# A nanobody against a Bacillaceae 2'-5' RNA ligase family protein

The surface covered by this nanobody was made up of helices, strands and loops of its target, a 2'-5' RNA ligase family protein from Bacillaceae. It presented acidic side chains, aromatic rings and exposed backbone. All structures and outcomes here were computed, and no experiment supports the verdicts on binding.

Target sequence: MYWVVALFDEETEQKVMDIWQELCDQSISYYVNKVKDGKPHLTLASYEQLDKETFITELEAYCEGKEEVALTFNTVGSFLNYDTVFLSPVITTDLLKLHGAYHQAFAHYKEASNELYEPEQWIPHCTLANQPVTGNLSDVFGYCQKHVEPISGTIDRIAIIEKVGEENGKLVAPVIYTKRLSKSGVTNG

Starting nanobody: QVQLVESGGGLVQPGGSLRLSCVASGFTFSNYRMNWFRQAPGKEREFVAGVRGRTGGTYYADSVKGRFTVSRDDAKNTVYLQMNSLKPEDTGVYYCKRLGQGPLDDLWGQGTQVTVSS

Predicted complex (target, then binder):
């Protein structure tokens, strides 16, 4: 299992991780402990199986010269039929272009892909909590709605996460490749 | 209640066939990719086959390609795994999985035992 993810600038990343820790400290959710070295992200695509080396080469070439994308989280949501609470980003034209261009360029991997991340199905989200300890999703939502401030930042990296196993009940899913995106519009004064 | 229930497992001789079923309830089945996994004693769960929800496209692990066929009947909220030319190494618990919105959001069935032995 592989995930292609958008990662955030360091300040935004830390703000989300602080929310994970606060939910843990309040005994509302232990999501901070469910993935070894987990990072906040938006998932662009996932694949059950890939030729890893070929895929990384293609992704590196694809990302060359791509620019950072502005990101704002101002909504807390939950999926129907899931025990998940997430930050939902503002759906900008640039965010949709980032996602759509990826899927157009990687259409030849469609047979292995999870269609929930494909165009027309994609619900972009950054997970805050999954399967809360009390089994009461409304406690997570209520806390986040009252205590989480809007977050503005950038998507500054594209990465690949590979599931390699589980250790002590934690998912072990290291980042196996990262590409930093280009800063936009600053070089020609 | 959202759940997946597998059935159709059993004891079969090498070269035999089985058809597994996984019945889904509590969600809109037709929107979801459904995968089969298996787990031999002392091993990790491994991917076997999957079928896309919207287009019906299929994907197979190399170890079962040509022998197994995955299919779905959206009217019955059921995914099937037809297993032909079974080998002792196909022995394990077979699980149905609905892919979720993230690695921790996947929904699993409780599994059905398949034993291939003479």
């Amino acid at each position: 299992m592989y995930w292609v993810v958008a990662l955030f600038d360091e300040e935004t990343e830390q703000k989300v991780m602080d929310i994970w820790q606060e939910l843990c400290d309040q005994s509302i959710s232990y999501y901070v402990n469910k993935v070894k070295d987990g990072k906040p992200h938006l998932t662009l695509a996932s694949y059950e199986q890939l030729d890893k080396e070929t895929f990384i080469t293609e992704l590196e070439a694809y990302c060359e010269g791509k620019e950072e994308v502005a990101l704002t989280f101002n909504t807390v949501g939950s999926f129907l039929n899931y025990d998940t609470v997430f930050l939902s980003p503002v759906i900008t034209t640039d965010l949709l272009k980032l996602h759509g261009a990826y899927h157009q360029a990687f259409a030849h991997y469609k047979e292995a892909s999870n269609e929930l991340y494909e165009p027309e199905q994609w619900i972009p989200h950054c997970t805050l909590a999954n399967q809360p300890v009390t089994g009461n999703l409304s406690d997570v939502f209520g806390y986040c709605q009252k205590h989480v401030e809007p977050i503005s930042g950038t998507i500054d990296r594209i990465a690949i996460i590979e599931k390699v196993g589980e250790e002590n009940g934690k998912l072990v899913a290291p980042v196996i490749y990262t590409k930093r995106l280009s800063k936009s519009g600053v070089t020609n004064g | 209640q959202v759940q997946l229930v597998e059935s159709g497992g059993g004891l079969v001789q090498p070269g035999g066939s089985l058809r597994l079923s996984c019945v889904a309830s509590g969600f809109t089945f037709s929107n979801y990719r459904m995968n089969w996994f298996r787990q031999a004693p002392g091993k990790e769960r491994e991917f076997v086959a999957g079928v896309r929800g919207r287009t019906g496209g299929t994907y197979y692990a190399d170890s079962v390609k040509g022998r197994f066929t995955v299919s779905r009947d959206d009217a019955k909220n059921t995914v099937y795994l037809q297993m032909n030319s079974l080998k002792p190494e196909d022995t394990g618990v077979y699980y149905c999985k609905r892919l979720g919105q993230g690695p921790l959001d996947d929904l699993w069935g409780q599994g059905t035992q398949v034993t291939v032995s003479s």

Residues are numbered sequentially along each chain, without an antibody numbering scheme. Each design was compared with the best so far, called the working design.

## 1. Binder positions 35 and 104

Glutamate in place of Asn35, together with aspartate in place of Leu104, rendered the binder far less potent in the prediction. No reliable bound arrangement emerged, and both edits were dropped. Asn35 in CDR1 had hydrogen-bonded to the target's Glu48, while Leu104 in CDR3 had rested against its Tyr31 and Lys34. Repulsion between glutamates or the loss of a nonpolar contact could each have been responsible.

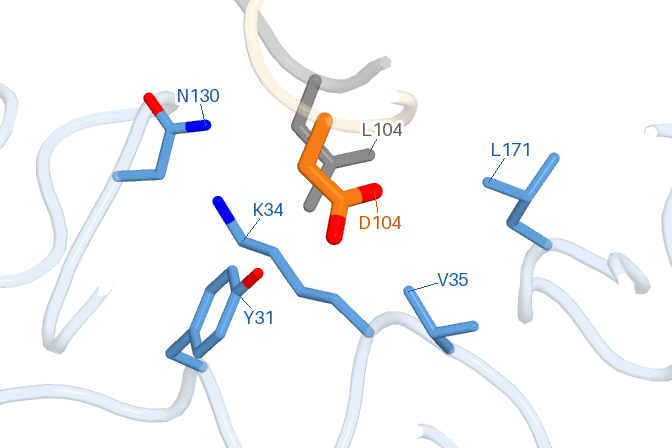
Aspartate in place of Leu104 near target Tyr31, Lys34 and Val35, with the old side chain gray, the new one orange and target residues blue. Here and below, any dashes link polar atoms that lie close in one sampled model; the description keeps to bonds found in a majority of the models.

## 2. Binder position 53

According to the prediction, alanine in place of Gly53 made the binder no better or worse at holding the target. This CDR2 residue bonded to the target's Glu115 through its backbone, which alanine could do equally well. The neighbouring Arg52 gained a contact with target Glu111, but the working design stayed unchanged.

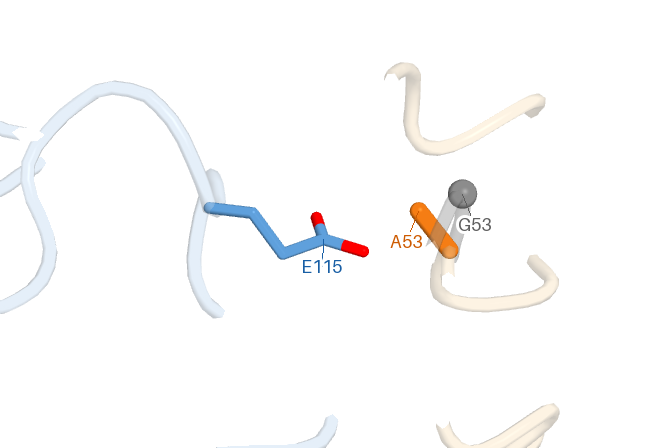
Alanine in place of Gly53, with target Glu115.

## 3. Binder positions 33 and 99

With isoleucine in place of Arg33 and phenylalanine in place of Leu99, the predicted interaction suffered severely. The model found no convincing complex, and the pair was discarded. Arg33 in CDR1 had hydrogen-bonded to the backbone of target Glu111, and Leu99 in CDR3 had lain against target Asn114. A branched side chain or a bulky ring may have fitted this stretch poorly, but their effects could not be separated.

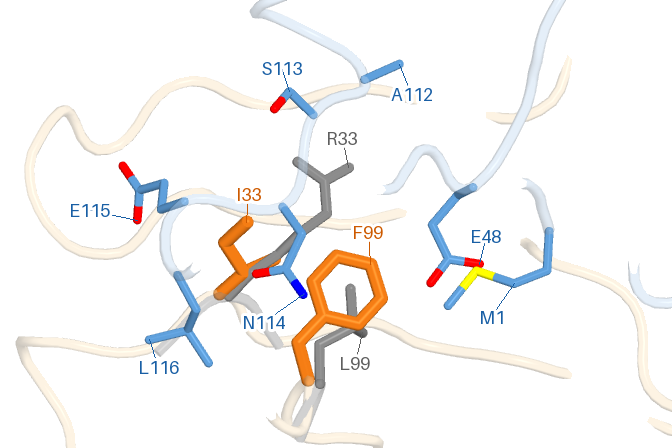
Isoleucine in place of Arg33 and phenylalanine in place of Leu99, near target Glu48 and Ala112 to Leu116.

## 4. Binder position 54

Under methionine in place of Arg54, the computed affinity hardly moved. The CDR2 arginine had leaned on the target's Gln121, which methionine only grazed. Neither that contact nor the charge seemed essential at this stage, though arginine was retained.

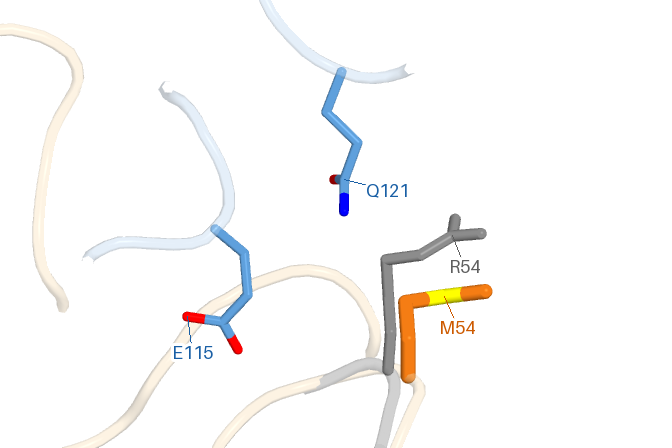
Methionine in place of Arg54, with target Glu115 and Gln121.

## 5. Binder position 59

Judged against the working design, histidine in place of Tyr59 conferred no appreciable change in predicted binding. Both rings lay against the target's Glu111 and Ala112, suggesting that the smaller one covered enough of this patch. Tyrosine remained in CDR2.

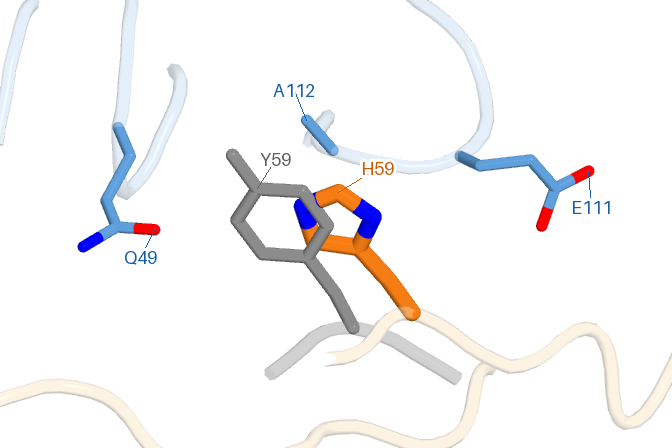
Histidine in place of Tyr59, with target Gln49, Glu111 and Ala112.

## 6. Binder position 105

Leucine in place of Asp105 left the modelled binder about as potent as before. The CDR3 aspartate had touched the target's Tyr82 and hydrogen-bonded to its Thr84 and Asn130. Leucine packed against all three, perhaps making up for the lost bonds with nonpolar contact. The edit was not adopted.

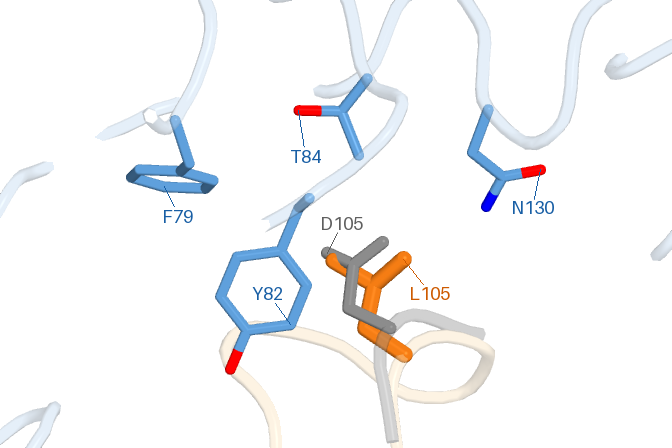
Leucine in place of Asp105, with target Phe79, Tyr82, Thr84 and Asn130.

## 7. Binder position 103

Isoleucine in place of Pro103 was predicted to hold the target about equally well. It kept this CDR3 position's contacts with target Trp3 and Leu171 and also reached His41. The binder's Leu104 picked up target Val35, while its Gln101 lost target Tyr82. These shifts may have cancelled out, and proline stayed.

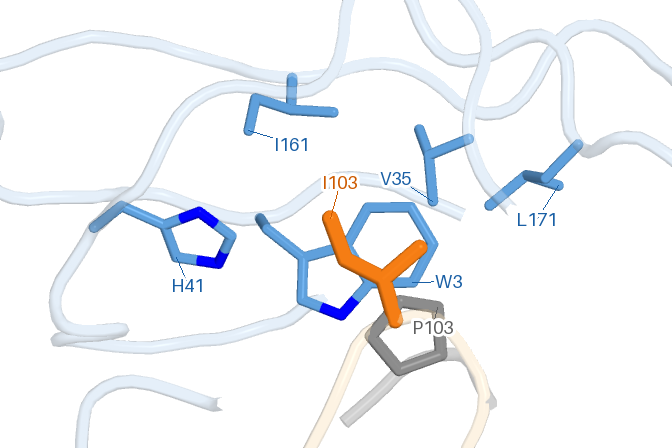
Isoleucine in place of Pro103, with target Trp3, Val35, His41 and Leu171.

## 8. Binder positions 35 and 105

In the variant with lysine in place of Asn35 and leucine in place of Asp105, the modelled interaction suffered greatly. It gave no dependable pose and was rejected. Since Leu105 alone had been tolerated, suspicion fell on the lysine. Although its charge complemented the target's Glu48, it may have been too long for the space where asparagine had made its hydrogen bond.

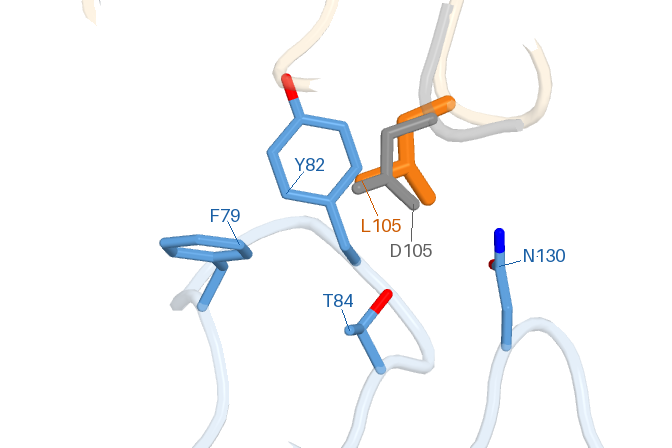
Leucine in place of Asp105, near target Tyr82, Thr84 and Asn130.

## 9. Binder position 102

Under tryptophan in place of Gly102, the predicted affinity moved sharply downward. The glycine backbone in CDR3 had hydrogen-bonded to target Tyr117, whereas tryptophan merely brushed Tyr117 and Asn130. The binder's Gln101 lost its backbone bond to target His125 and its contact with Tyr82, and its Leu104 left target Tyr31. The large ring probably displaced the loop, and a new contact between binder Arg33 and target Ala112 did not compensate. Glycine was kept.

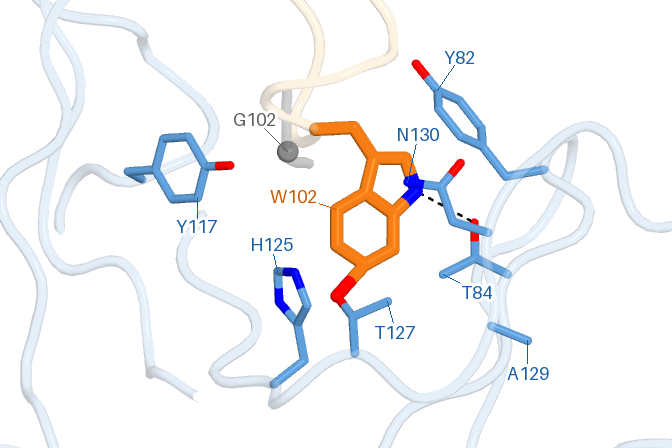
Tryptophan in place of Gly102, with target Tyr117, His125, Thr127 and Asn130.

## 10. Binder position 52

Relative to the working design, valine in place of Arg52 conferred greatly diminished predicted binding. No credible complex was obtained, so arginine stayed. From CDR2 it had hydrogen-bonded to the backbone of target Lys110 and Ser113, packed against Glu115 and formed a salt bridge with Glu118. This network evidently outweighed the nearby like charge of Lys110, and a short nonpolar side chain could not supply it.

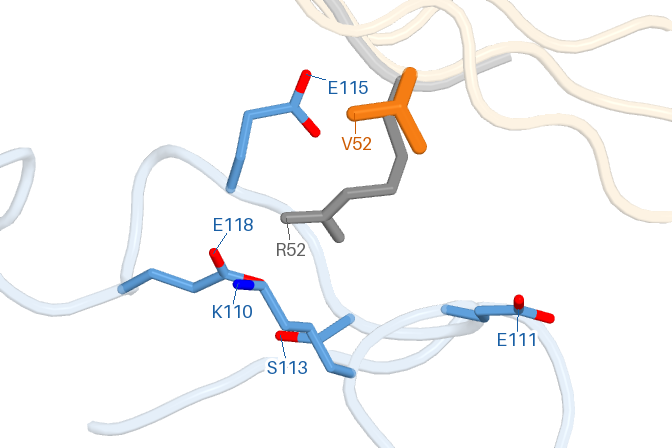
Valine in place of Arg52, with target Lys110, Ser113, Glu115 and Glu118.

## 11. Binder position 57

Serine in place of Gly57 rendered the binder neither more nor less potent in the model. The CDR2 glycine had only skimmed the target's Glu111, and serine found no lasting partner. The position appeared peripheral, and the edit was set aside.

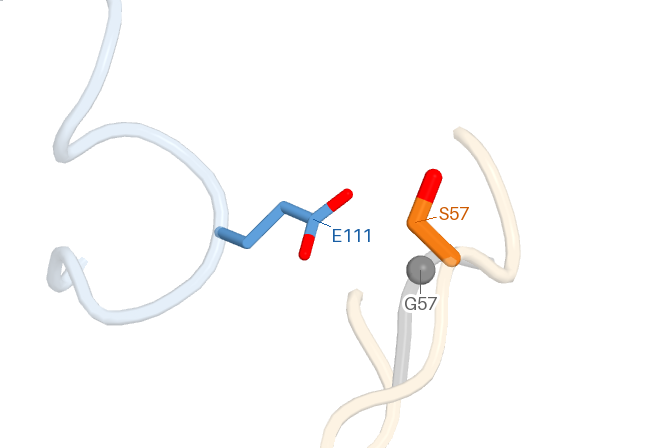
Serine in place of Gly57, with target Glu111.

## 12. Binder position 33

According to the prediction, methionine in place of Arg33 made the binder better at holding the target. The hydrogen bond to the backbone of target Glu111 gave way to light contacts with Glu111, Ser113, Asn114 and Glu115. These did not explain the gain, although a flexible, uncharged side chain may have been easier to bury here. This variant became the working design.

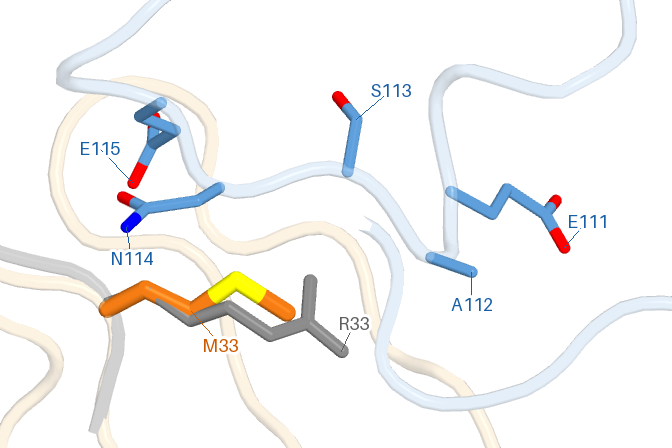
Methionine in place of Arg33, with target Glu111 to Glu115.

## 13. Binder positions 53 and 103

With alanine in place of Gly53 and leucine in place of Pro103, the predicted interaction benefited. Ala53 preserved the backbone bond to target Glu115, while Leu103 added target Val35 and His41 to proline's partners, Trp3 and Leu171. The binder's Tyr32 also gained target Tyr82, and its Leu104 gained Val35. Alanine's earlier neutrality hinted that leucine mattered more, but leucine was never tested alone. Both edits were carried forward.

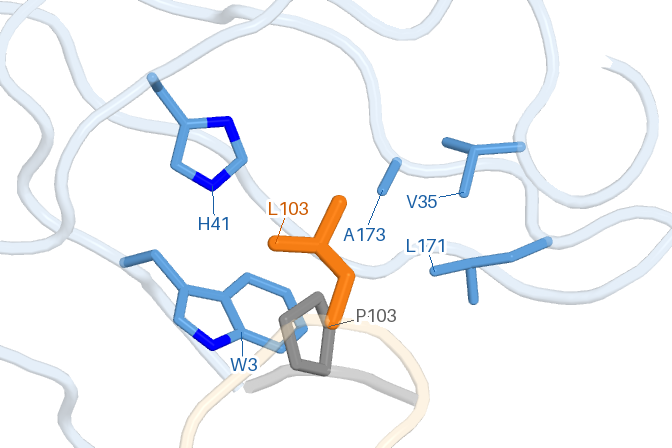
Leucine in place of Pro103, with target Trp3, Val35, His41 and Leu171.

## 14. Binder position 33

Under glutamine in place of Met33, the computed affinity moved upward. Where methionine had made glancing contacts, the amide hydrogen-bonded to the backbone of target Ser113 and Glu115. A neutral polar group thus seemed well suited to this exposed main chain. The binder's Arg52 and Arg98 gained bonds to the backbone of target Glu111 and Asn81, respectively, and its Leu99 backbone bonded to target Tyr82. Although binder Tyr32 lost target Leu116 and binder Leu104 lost target Val35, this became the working design.

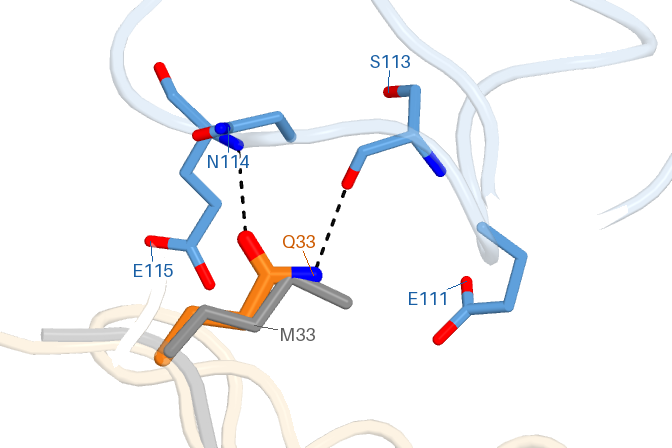
Glutamine in place of Met33, with target Glu111, Ser113, Asn114 and Glu115.

## 15. Binder position 102

Judged against the working design, histidine in place of Gly102 conferred diminished binding in the prediction. It kept the backbone bond to target Tyr117 and added packing and hydrogen bonds with Tyr31 and Thr127. However, the binder's Leu103 lost target Val35 and His41, and its Arg98 lost the bond to target Asn81. As with tryptophan, accommodating a ring apparently disturbed the rest of CDR3, so glycine stayed.

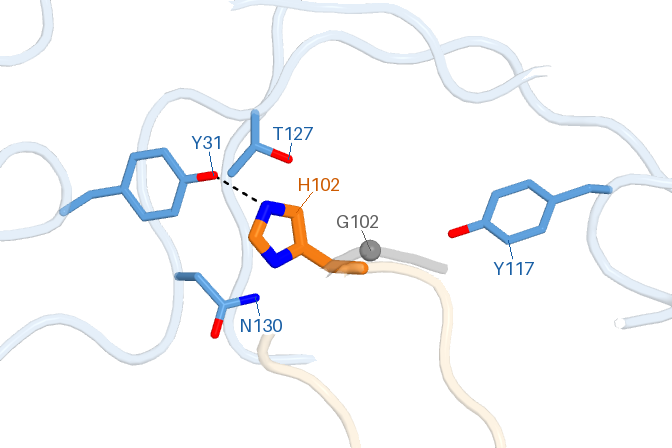
Histidine in place of Gly102, with target Tyr31, Tyr117, Thr127 and Asn130.

## 16. Binder position 103

Methionine in place of Leu103 left the binder's predicted potency about the same. It retained target Trp3 and Leu171 but not Val35 or His41, and the binder's Arg98 and Leu99 lost their contacts with target Tyr82. The contacts did not explain why these losses cost so little. Leucine was retained.

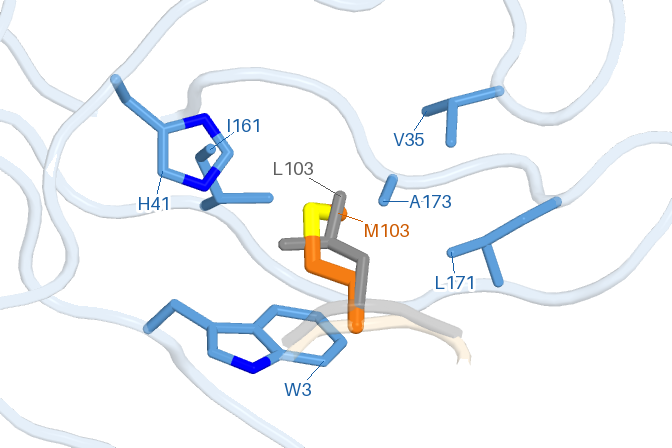
Methionine in place of Leu103, with target Trp3, Val35, His41 and Leu171.

## What the target asks of a binder

The best design was the fourteenth, carrying Gln33, Ala53 and Leu103. It was predicted to bind far better than the starting nanobody, with a confidently modelled interface.

Final sequence: QVQLVESGGGLVQPGGSLRLSCVASGFTFSNYQMNWFRQAPGKEREFVAGVRARTGGTYYADSVKGRFTVSRDDAKNTVYLQMNSLKPEDTGVYYCKRLGQGLLDDLWGQGTQVTVSS

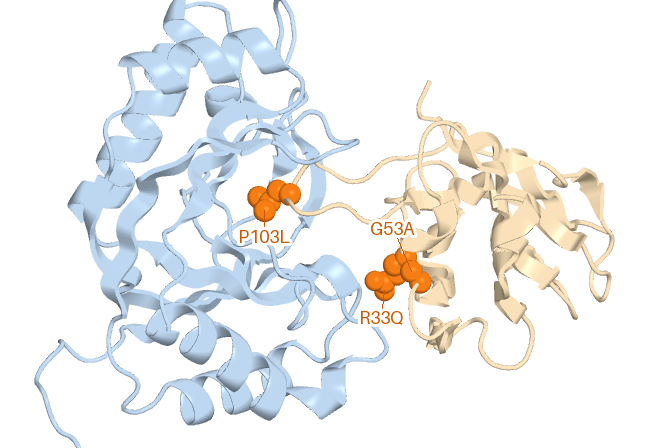
The final complex, with the target pale blue, the binder pale orange and side chains that differ from the start as orange spheres.

The predictions favored hydrogen bonding to the target's backbone from Lys110 to Glu115, supplied by arginine at binder position 52 and glutamine at 33. Arg52 also paired with target Glu115 and Glu118, as did Arg54 in the final model. Opposite target Glu48 they favored keeping the small, neutral Asn35, since both designs with a charge there fared badly, though each carried a second edit.

In CDR3, the predictions favored glycine at 102, within a run of backbone bonds to target Asn114, Tyr117 and His125. Beside it they favored a nonpolar side chain at 103, such as leucine or methionine, against target Trp3 and Leu171. Binder positions 53, 54, 57, 59 and 105 tolerated the single edits tried. The clearest things to avoid were a short nonpolar residue at 52 and a ring at 102, even one that made new contacts of its own.